Fitting a helical minibinder to a Nudix hydrolase surface

A protein surface that mixes charged and oily groups poses a chemical problem: a binder has to cover the hydrophobic patches while finding partners for the polar atoms it takes out of water. The site here, on a Nudix hydrolase domain-containing protein from Hyphomicrobiales, spreads such a mixture over strands, helices and loops. The binder has 84 residues in three helices.

Target sequence: MPYADTESTSEQAKADAYRERSVRTQYGALCFRKSETVPEKLEILLITSRETGRWVIPKGWPMRKKKPHQAAGLEAWQEAGVKGRIQKKPCGTYSYIKKMSKGALVPAVVEVFLLEVRELAKSFPEQKQRQRRWFTPEAAASAVSEPELKALIAGLNQYGGLKPALPATS

Starting binder: MSSSSEEAERLLQALLREIDRRYREAMRSLAGASPAERQEFERIVDVRIRRMAQHAPNPEKLRAAYATVVWIMEEVLQEILRRQ

Predicted starting complex, target first:
Amino acid sequence: MPYADTESTSEQAKADAYRERSVRTQYGALCFRKSETVPEKLEILLITSRETGRWVIPKGWPMRKKKPHQAAGLEAWQEAGVKGRIQKKPCGTYSYIKKMSKGALVPAVVEVFLLEVRELAKSFPEQKQRQRRWFTPEAAASAVSEPELKALIAGLNQYGGLKPALPATS
Amino acid sequence: MSSSSEEAERLLQALLREIDRRYREAMRSLAGASPAERQEFERIVDVRIRRMAQHAPNPEKLRAAYATVVWIMEEVLQEILRRQ
Repeated sequence: MPYADTESTSEQAKADAYRERSVRTQYGALCFRKSETVPEKLEILLITSRETGRWVIPKGWPMRKKKPHQAAGLEAWQEAGVKGRIQKKPCGTYSYIKKMSKGALVPAVVEVFLLEVRELAKSFPEQKQRQRRWFTPEAAASAVSEPELKALIAGLNQYGGLKPALPATS
Repeated sequence: MSSSSEEAERLLQALLREIDRRYREAMRSLAGASPAERQEFERIVDVRIRRMAQHAPNPEKLRAAYATVVWIMEEVLQEILRRQ
């Protein structure tokens, strides 16, 4: 059905609202650190998706009794072995299609929270299921598939106060 | 201003025409898919098109949302075709 010529009705408006409610929200952590080789630059930690092997950020569904940023932080721990300082306010969102194990396609929106990495654990819950790797921002933006996530990564230094909080070594 | 609003509306209409063209191409590629699979494509994509249109007053947000619609259309199309 052509989109541009659809007649609007009360039933169409209700159907549109119902379909929009089917989009599921997830919380994700955009994990960064100060580069060890280029002090003025950041590095981004990505992990592989269990289903596709694509590079993604740690993310997951809402958790009972957890605020969104707390859920994102716990996903970073569970999926990447990351602990650090997570911002309470999201830096942005991105949309993607989640492929469920039964073949269903679920539209999802990920609210993204910046996490400054303070610790990478050698043992963590999903270590056998995930590869993890540090990327330059440019390489990370190229590695992920989602257009809005590429834009969030590319703009990291533009989100005021995103500079590494740790002092340079003397 | 009304001239800035007219430009935003013209951009929206241009992007909707491009989406309609791509949507029709995708539906032709799904001609061999089941009715349920074609409906799945339509359901997912229609939500994103309507969400995109809500950004009309801001051209930068509108263009970013357009990129998302095009990408989601392709992702859903390829998954349904892979099932064939």

Nothing here is measured; every structure and every effect on binding is predicted. Each variant is made from, and compared with, the best design so far, called the reference.

1. The binder bearing arginine 43 to tryptophan, valine 47 to tyrosine, valine 76 to tyrosine and arginine 83 to tryptophan is predicted to engage the target far less tightly than the reference does. In the starting binder, Arg43 and Val47 rest against target Arg19, Val76 covers target Ile97 and Leu105, and Arg83 hydrogen-bonds to the backbone of target Gly103. The variant has no reliable placement, perhaps because four aromatic rings crowd the interface.

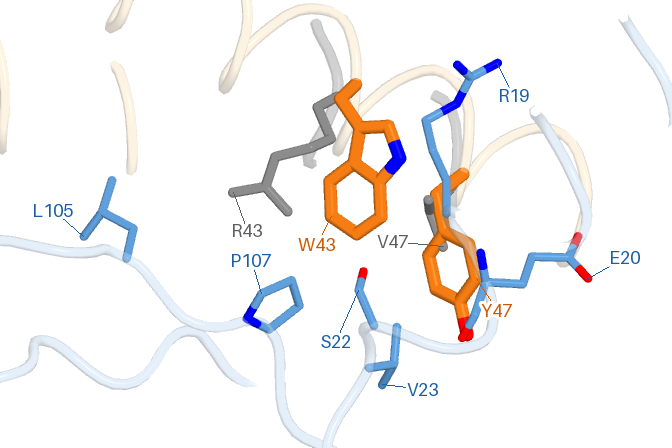
Arginine 43 to tryptophan and valine 47 to tyrosine overlaid on the reference pose, with old side chains gray, new ones orange, and target residues including Arg19, Val23 and Pro107 blue. These views use one predicted model apiece and draw its polar contacts as dashes; the description keeps to bonds found in a majority of the models.

2. Were the binder to take on tyrosine 23 to asparagine and glutamate 75 to tryptophan, the predicted result would be little change in binding. Binder Tyr23 only grazes target Met1, and asparagine finds no lasting partner. Binder Glu75 brushes target Arg54, whereas tryptophan lies on target Ile97 and Leu105. However, the binder shifts, taking its Arg43 and Val47 off target Arg19 and its Ile49 off target Tyr3. Gains and losses seem to cancel, and the reference stays.

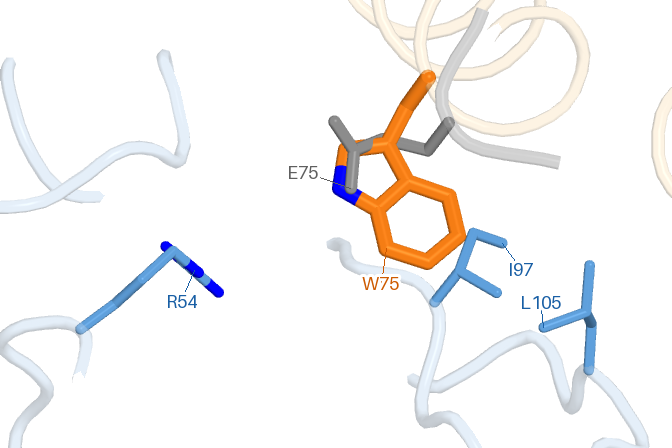
Glutamate 75 to tryptophan, with target Arg54, Ile97 and Leu105.

3. Changing aspartate 20 to glutamate and glutamate 40 to arginine is expected to impair binding severely. Binder Asp20 hydrogen-bonds to the backbone of target Tyr3, while binder Glu40 skims target Leu105. No dependable arrangement emerges for the variant. The longer acid may overshoot its partner, but the charge reversal could equally be responsible.

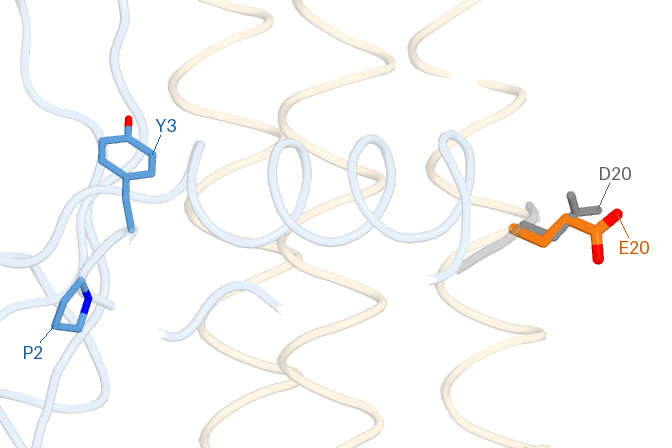
Aspartate 20 to glutamate, with target Pro2 and Tyr3.

4. The binder is changed by alanine 53 to arginine and tryptophan 71 to glutamine. What follows is a large predicted enhancement of binding. Binder Trp71 spreads over target Tyr96, Ser145, Glu146 and Pro147; glutamine keeps the proline contact and hydrogen-bonds to the Ser145 backbone. Binder Arg53 just reaches target Thr6, where alanine had no partner, and binder Ala64 now meets target Glu148. A slim amide plausibly suits this polar edge better than a bulky ring, though neither replacement is tested alone. Both enter the new reference.

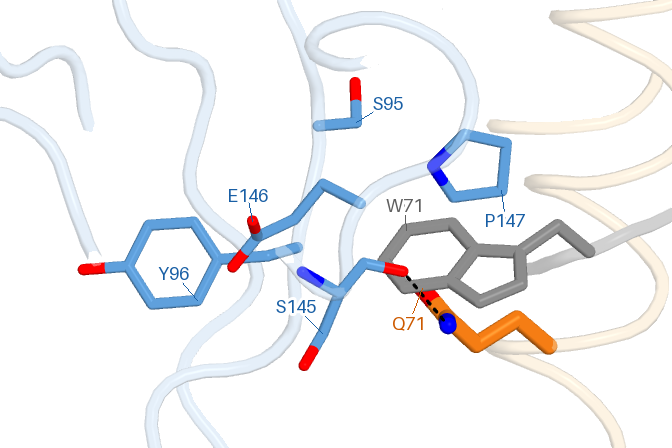
Tryptophan 71 to glutamine, with target Tyr96, Ser145, Glu146 and Pro147.

5. Glutamate 40 to histidine, arginine 50 to lysine, arginine 51 to valine and threonine 68 to leucine on the binder: predicted binding is far down against the reference. Binder Glu40 hardly meets target Leu105, but Arg50 and Arg51 form salt bridges with target Asp16 and Glu20, and Thr68 hydrogen-bonds to target Glu148. Valine and leucine cannot supply those polar bonds, which may be why the variant cannot be placed with confidence.

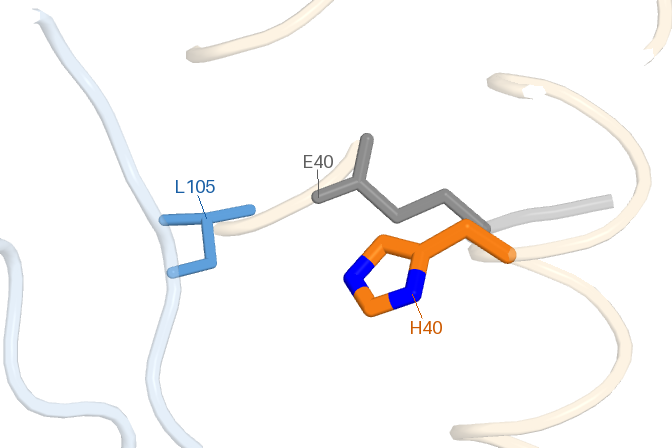
Glutamate 40 to histidine, overlaid on the reference pose beside target Leu105.

6. Honestly, the variant with arginine 53 to tyrosine and glutamine 71 to glutamate looks like a long step backward in predicted binding. Binder Arg53 only brushes target Thr6, while Gln71 bonds to the backbone of target Ser145 and leans on Pro147. The new geometry is uncertain, but glutamate lacks the amide's hydrogen-bond donor and would bring negative charge near target Glu146 and Glu148. The tyrosine may also contribute.

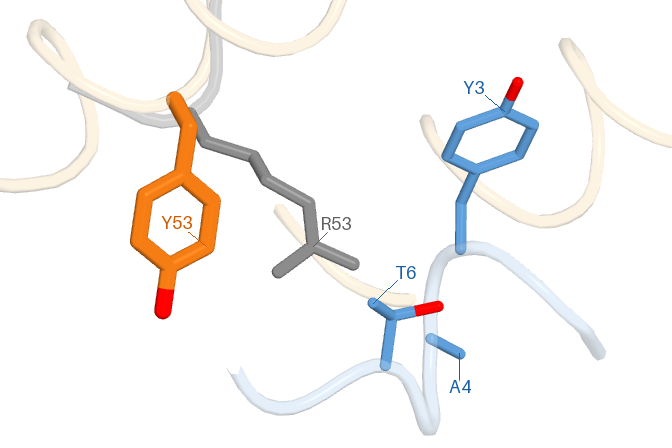
Arginine 53 to tyrosine, overlaid on the reference pose with target Tyr3, Ala4 and Thr6.

7. The binder bearing tyrosine 23 to phenylalanine, arginine 50 to histidine, threonine 68 to lysine and glutamate 75 to leucine is modelled as engaging the target much less tightly than the reference does. The original residues respectively contact target Tyr3, pair with Asp16, hydrogen-bond to Glu148 and graze Ile97. Lysine might seem a natural partner for target Glu148, but this combination yields no trustworthy complex in which to check.

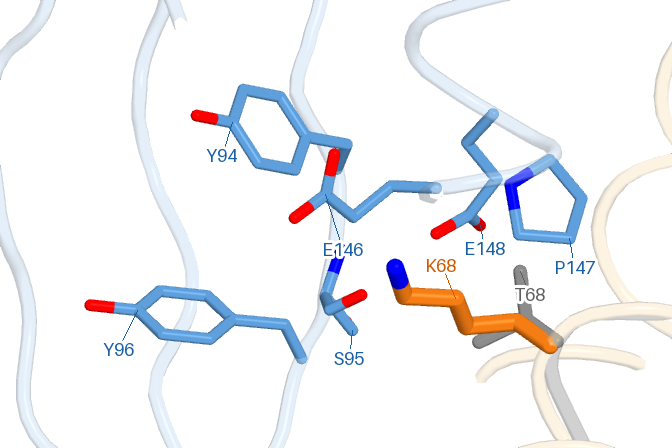
Threonine 68 to lysine, overlaid on the reference pose with target Ser95, Pro147 and Glu148.

8. Were the binder to take on tyrosine 23 to lysine, arginine 53 to leucine, glutamate 79 to tryptophan and arginine 83 to serine, the result would be a heavy predicted loss of binding. At one end, binder Tyr23 sits against target Tyr3 and Arg53 skims target Thr6. At the other, Glu79 pairs with target Lys99 and touches Leu105, while binder Arg83 bonds to the target's Gly103 backbone. Disturbing both ends may explain why the variant finds no clear seat.

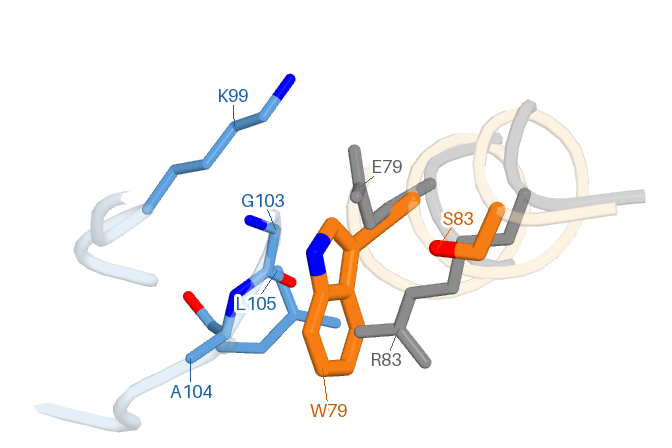
Glutamate 79 to tryptophan and arginine 83 to serine, overlaid on the reference pose with target Lys99, Gly103 and Leu105.

9. Changing arginine 51 to lysine, glutamate 60 to aspartate, alanine 67 to isoleucine and glutamate 75 to methionine is expected to impair binding greatly. Binder Arg51 pairs with target Glu20 and Ala67 fits against target Pro147; binder Glu60 has no regular partner, and Glu75 scarcely reaches target Ile97. The variant's position is unresolved, so crowding of the proline by isoleucine is only a guess.

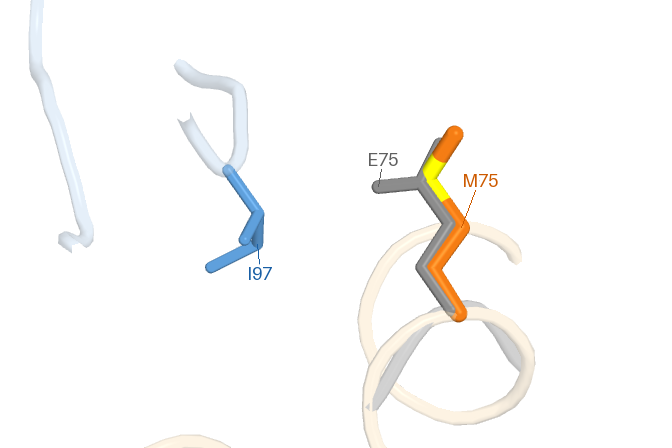
Glutamate 75 to methionine, overlaid on the reference pose beside target Ile97.

10. The binder is changed by aspartate 20 to glycine, threonine 68 to glutamate, glutamate 75 to tyrosine and glutamate 79 to serine. What follows is a severe impairment of computed binding, with no reliable placement. In this reference, Asp20 has no lasting contact and Glu75 only brushes target Ile97. Likelier liabilities are an acid replacing Thr68, which bonds to target Glu148, and the loss of Glu79 from target Lys99 and Leu105. Glycine may also loosen the first helix.

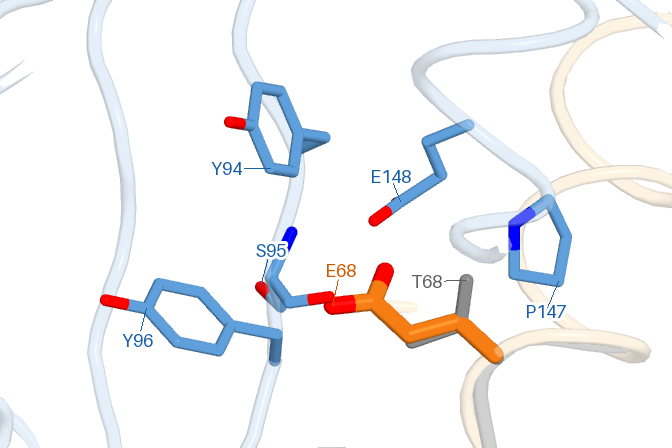
Threonine 68 to glutamate, overlaid on the reference pose with target Ser95, Pro147 and Glu148.

11. Isoleucine 49 to valine and arginine 50 to alanine on the binder: predicted binding is about level with the reference. Valine preserves the contact with target Tyr3. Alanine still touches target Asp16, giving up the salt bridge but also removing a positive charge beside target Arg19, perhaps an even trade. Binder Gln13 gains a hydrogen bond to the target's Asp5 backbone, and binder Leu16 and Arg17 settle against target Ala4, without net benefit. The reference is unchanged.

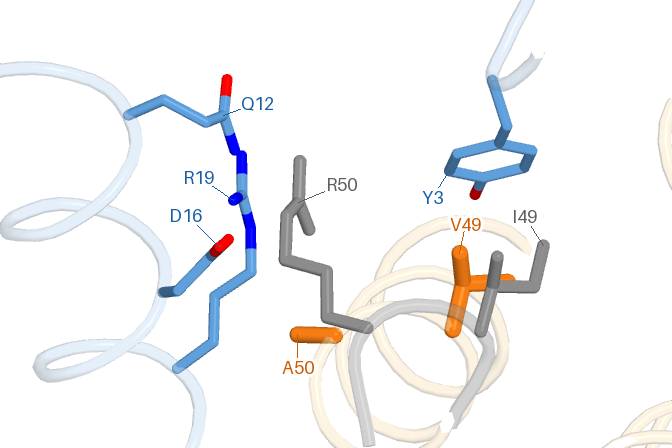
Arginine 50 to alanine and isoleucine 49 to valine, with target Tyr3, Asp16 and Arg19.

12. Honestly, the variant with arginine 17 to tryptophan, aspartate 46 to asparagine, arginine 53 to histidine and arginine 82 to phenylalanine looks like a major setback for predicted binding. Binder Arg17 has no settled contact, Asp46 hydrogen-bonds to target Tyr3, Arg53 grazes target Thr6, and Arg82 sits near the like charge of target Lys99. Weakening the tyrosine bond might outweigh any relief of repulsion, but without a credible complex the cause stays open.

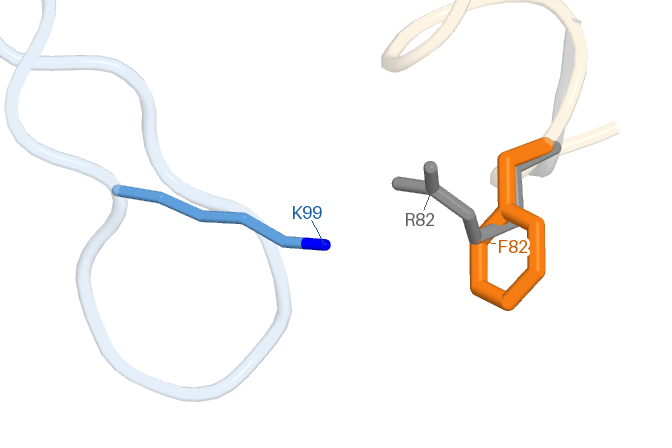
Arginine 82 to phenylalanine, overlaid on the reference pose beside target Lys99.

13. The binder bearing arginine 50 to glutamate and alanine 64 to leucine is predicted to engage the target far less tightly than the reference does. Position 50 moves from target Asp16 to Ala13, and position 64 from target Glu148 to Ala151. The binder shifts, separating its Val47 from target Arg19 and its Arg48 from target Ser95, and breaking the bond from Thr68 to target Glu148. Repulsion between acids, leucine's bulk, or both could drive the movement.

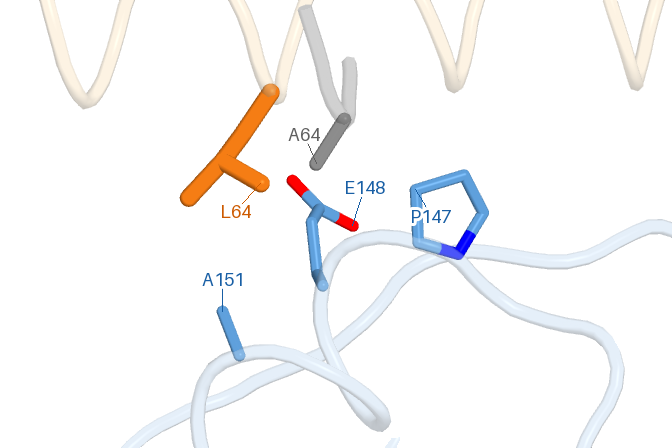
Alanine 64 to leucine, with target Pro147, Glu148 and Ala151.

14. Were the binder to take on glutamate 60 to alanine and arginine 82 to glutamate, the computed result would be a large loss of binding. Position 60 has no consistent contact either way. Glu82 removes the like charge near target Lys99 but forms no salt bridge. Binder Arg43 gains a hydrogen bond to target Ser22, while Ile44 leaves target Leu105 and Gln71 leaves target Pro147. These modest changes do not readily explain so large a drop.

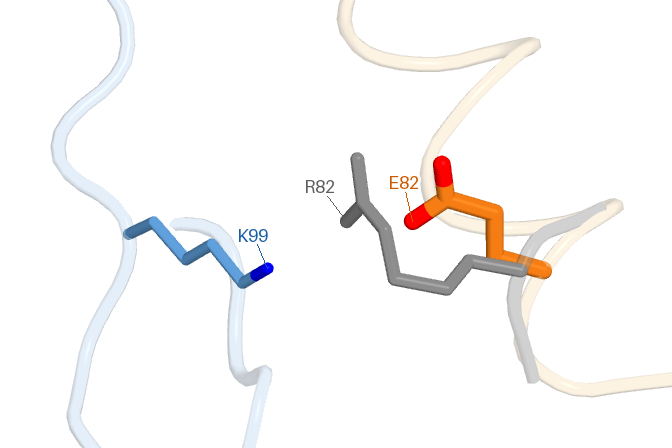
Arginine 82 to glutamate, with target Lys99.

15. Changing serine 4 to threonine, isoleucine 49 to valine, arginine 50 to alanine and threonine 68 to serine is expected to improve binding. Binder Val49 and Ala50 touch target Tyr3 and Asp16, and the first helix gains the same contacts with target Ala4 and Asp5 as in variant 11. That pair was neutral alone, so the other replacements appear to tip the balance. Position 4 has no lasting contact before or after, making Ser68 the likelier contributor: it keeps the hydrogen bond and packing with target Glu148 using less bulk. All four are carried forward.

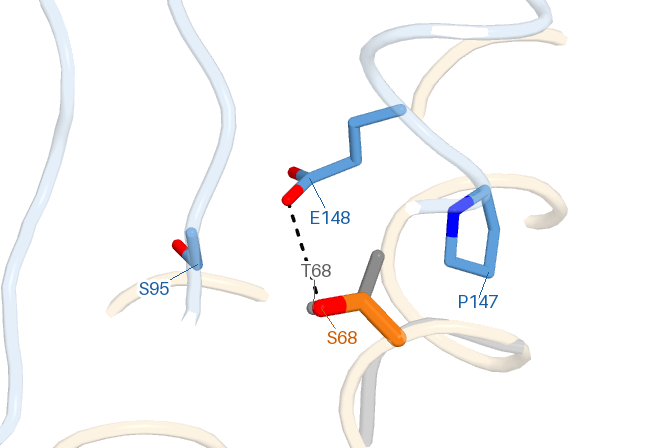
Threonine 68 to serine, with target Ser95, Pro147 and Glu148.

16. The binder is changed by glutamate 37 to aspartate, valine 47 to isoleucine, isoleucine 72 to threonine and glutamate 79 to valine. What follows is an enhancement of predicted binding. Position 37 remains without a steady partner, and position 47 moves from target Val23 to Pro107. Thr72 keeps target Ile97 but releases Ser95 and Tyr96; Val79 lies against target Lys99 and Leu105 without the old salt bridge. Binder Arg51 gains target Ser95 and a bond to the Thr93 backbone, and binder Arg53 pairs with target Asp16. These gains may outweigh the losses, which include the bond from Arg48 to target Ser95 and the contact of Val76 with target Ile97. The four replacements share the credit and join the reference.

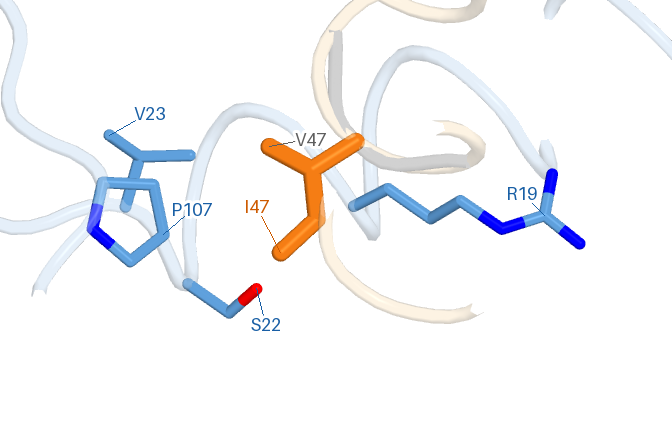
Valine 47 to isoleucine, with target Arg19, Val23 and Pro107.

17. Aspartate 20 to isoleucine, aspartate 46 to valine, alanine 50 to lysine and alanine 65 to lysine on the binder: predicted binding is down against the reference. Binder Asp20 touches target Pro2 and bonds to the backbone of Tyr3 and Ala4, binder Asp46 bonds to target Tyr3, and Ala50 nestles against target Asp16 and Arg19. All these contacts vanish, and binder Gln13 and Leu16 lose their hold on the target's N-terminal segment. Where alanine only grazed target Glu148, Lys65 forms a salt bridge, and binder Ile44 and Val76 gain target Pro107 and Ile97, apparently too little compensation.

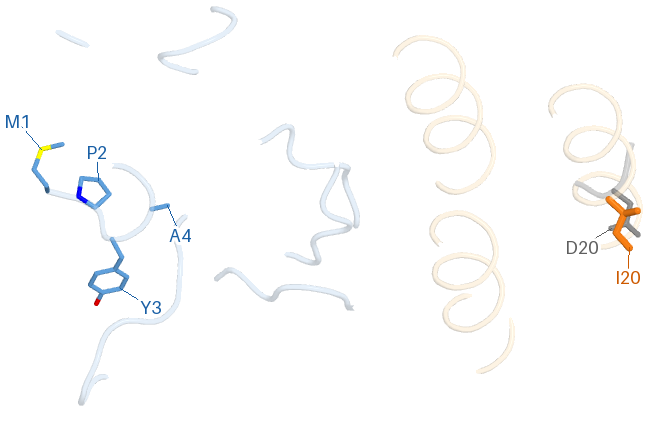
Aspartate 20 to isoleucine, with target Met1, Pro2, Tyr3 and Ala4.

The best design is variant 16, which also carries the replacements from variants 4 and 15. Its interface is modelled with confidence, and its predicted binding is far better than that of the starting binder.

Final binder: MSSTSEEAERLLQALLREIDRRYREAMRSLAGASPADRQEFERIVDIRVARMRQHAPNPEKLRAAYASVVQTMEEVLQVILRRQ

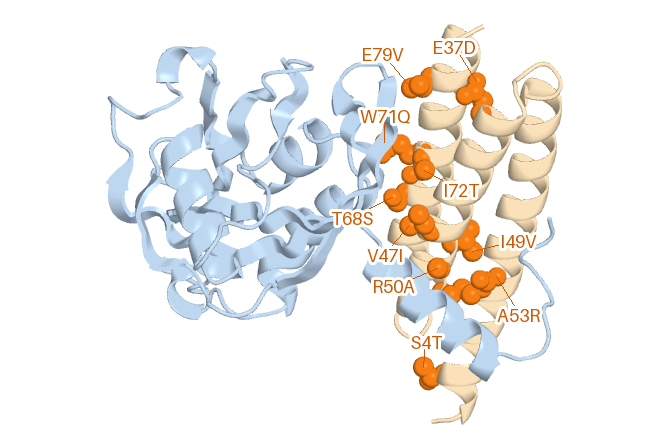
The whole final complex, with the target pale blue, the binder pale orange and side chains that differ from the start as orange spheres.

The predictions favor a binder that cradles the target's N-terminal segment. Binder Leu16, Ile19, Tyr23, Val45 and Val49 surround target Tyr3 with hydrophobic surface, Asp46 hydrogen-bonds to it, and Asp20 and Gln13 hold the segment's backbone. Along the second helix, they favor arginines at 48 and 51 to reach the target's strand backbone, another at 53 for target Asp16, and room for a small residue at 50, where target Asp16 and Arg19 present opposite charges.

On the third helix, they favor compact side chains around target Pro147 and Glu148: alanines at 64 and 67, a small hydroxyl at 68, and a neutral amide at 71 for the target's Ser145 backbone. Medium-sized side chains at binder positions 44, 47, 72, 76 and 79 cover target Ile97, Leu105 and Pro107, with binder Arg83 bonding to the target's Gly103 backbone.

The changes to avoid are loading this face with aromatic rings, enlarging positions 64, 67 or 68, placing acids at 50, 68 or 71, and removing the aspartates that hold target Tyr3. Since every variant combines replacements, these are patterns across predictions, and no single position is tested alone.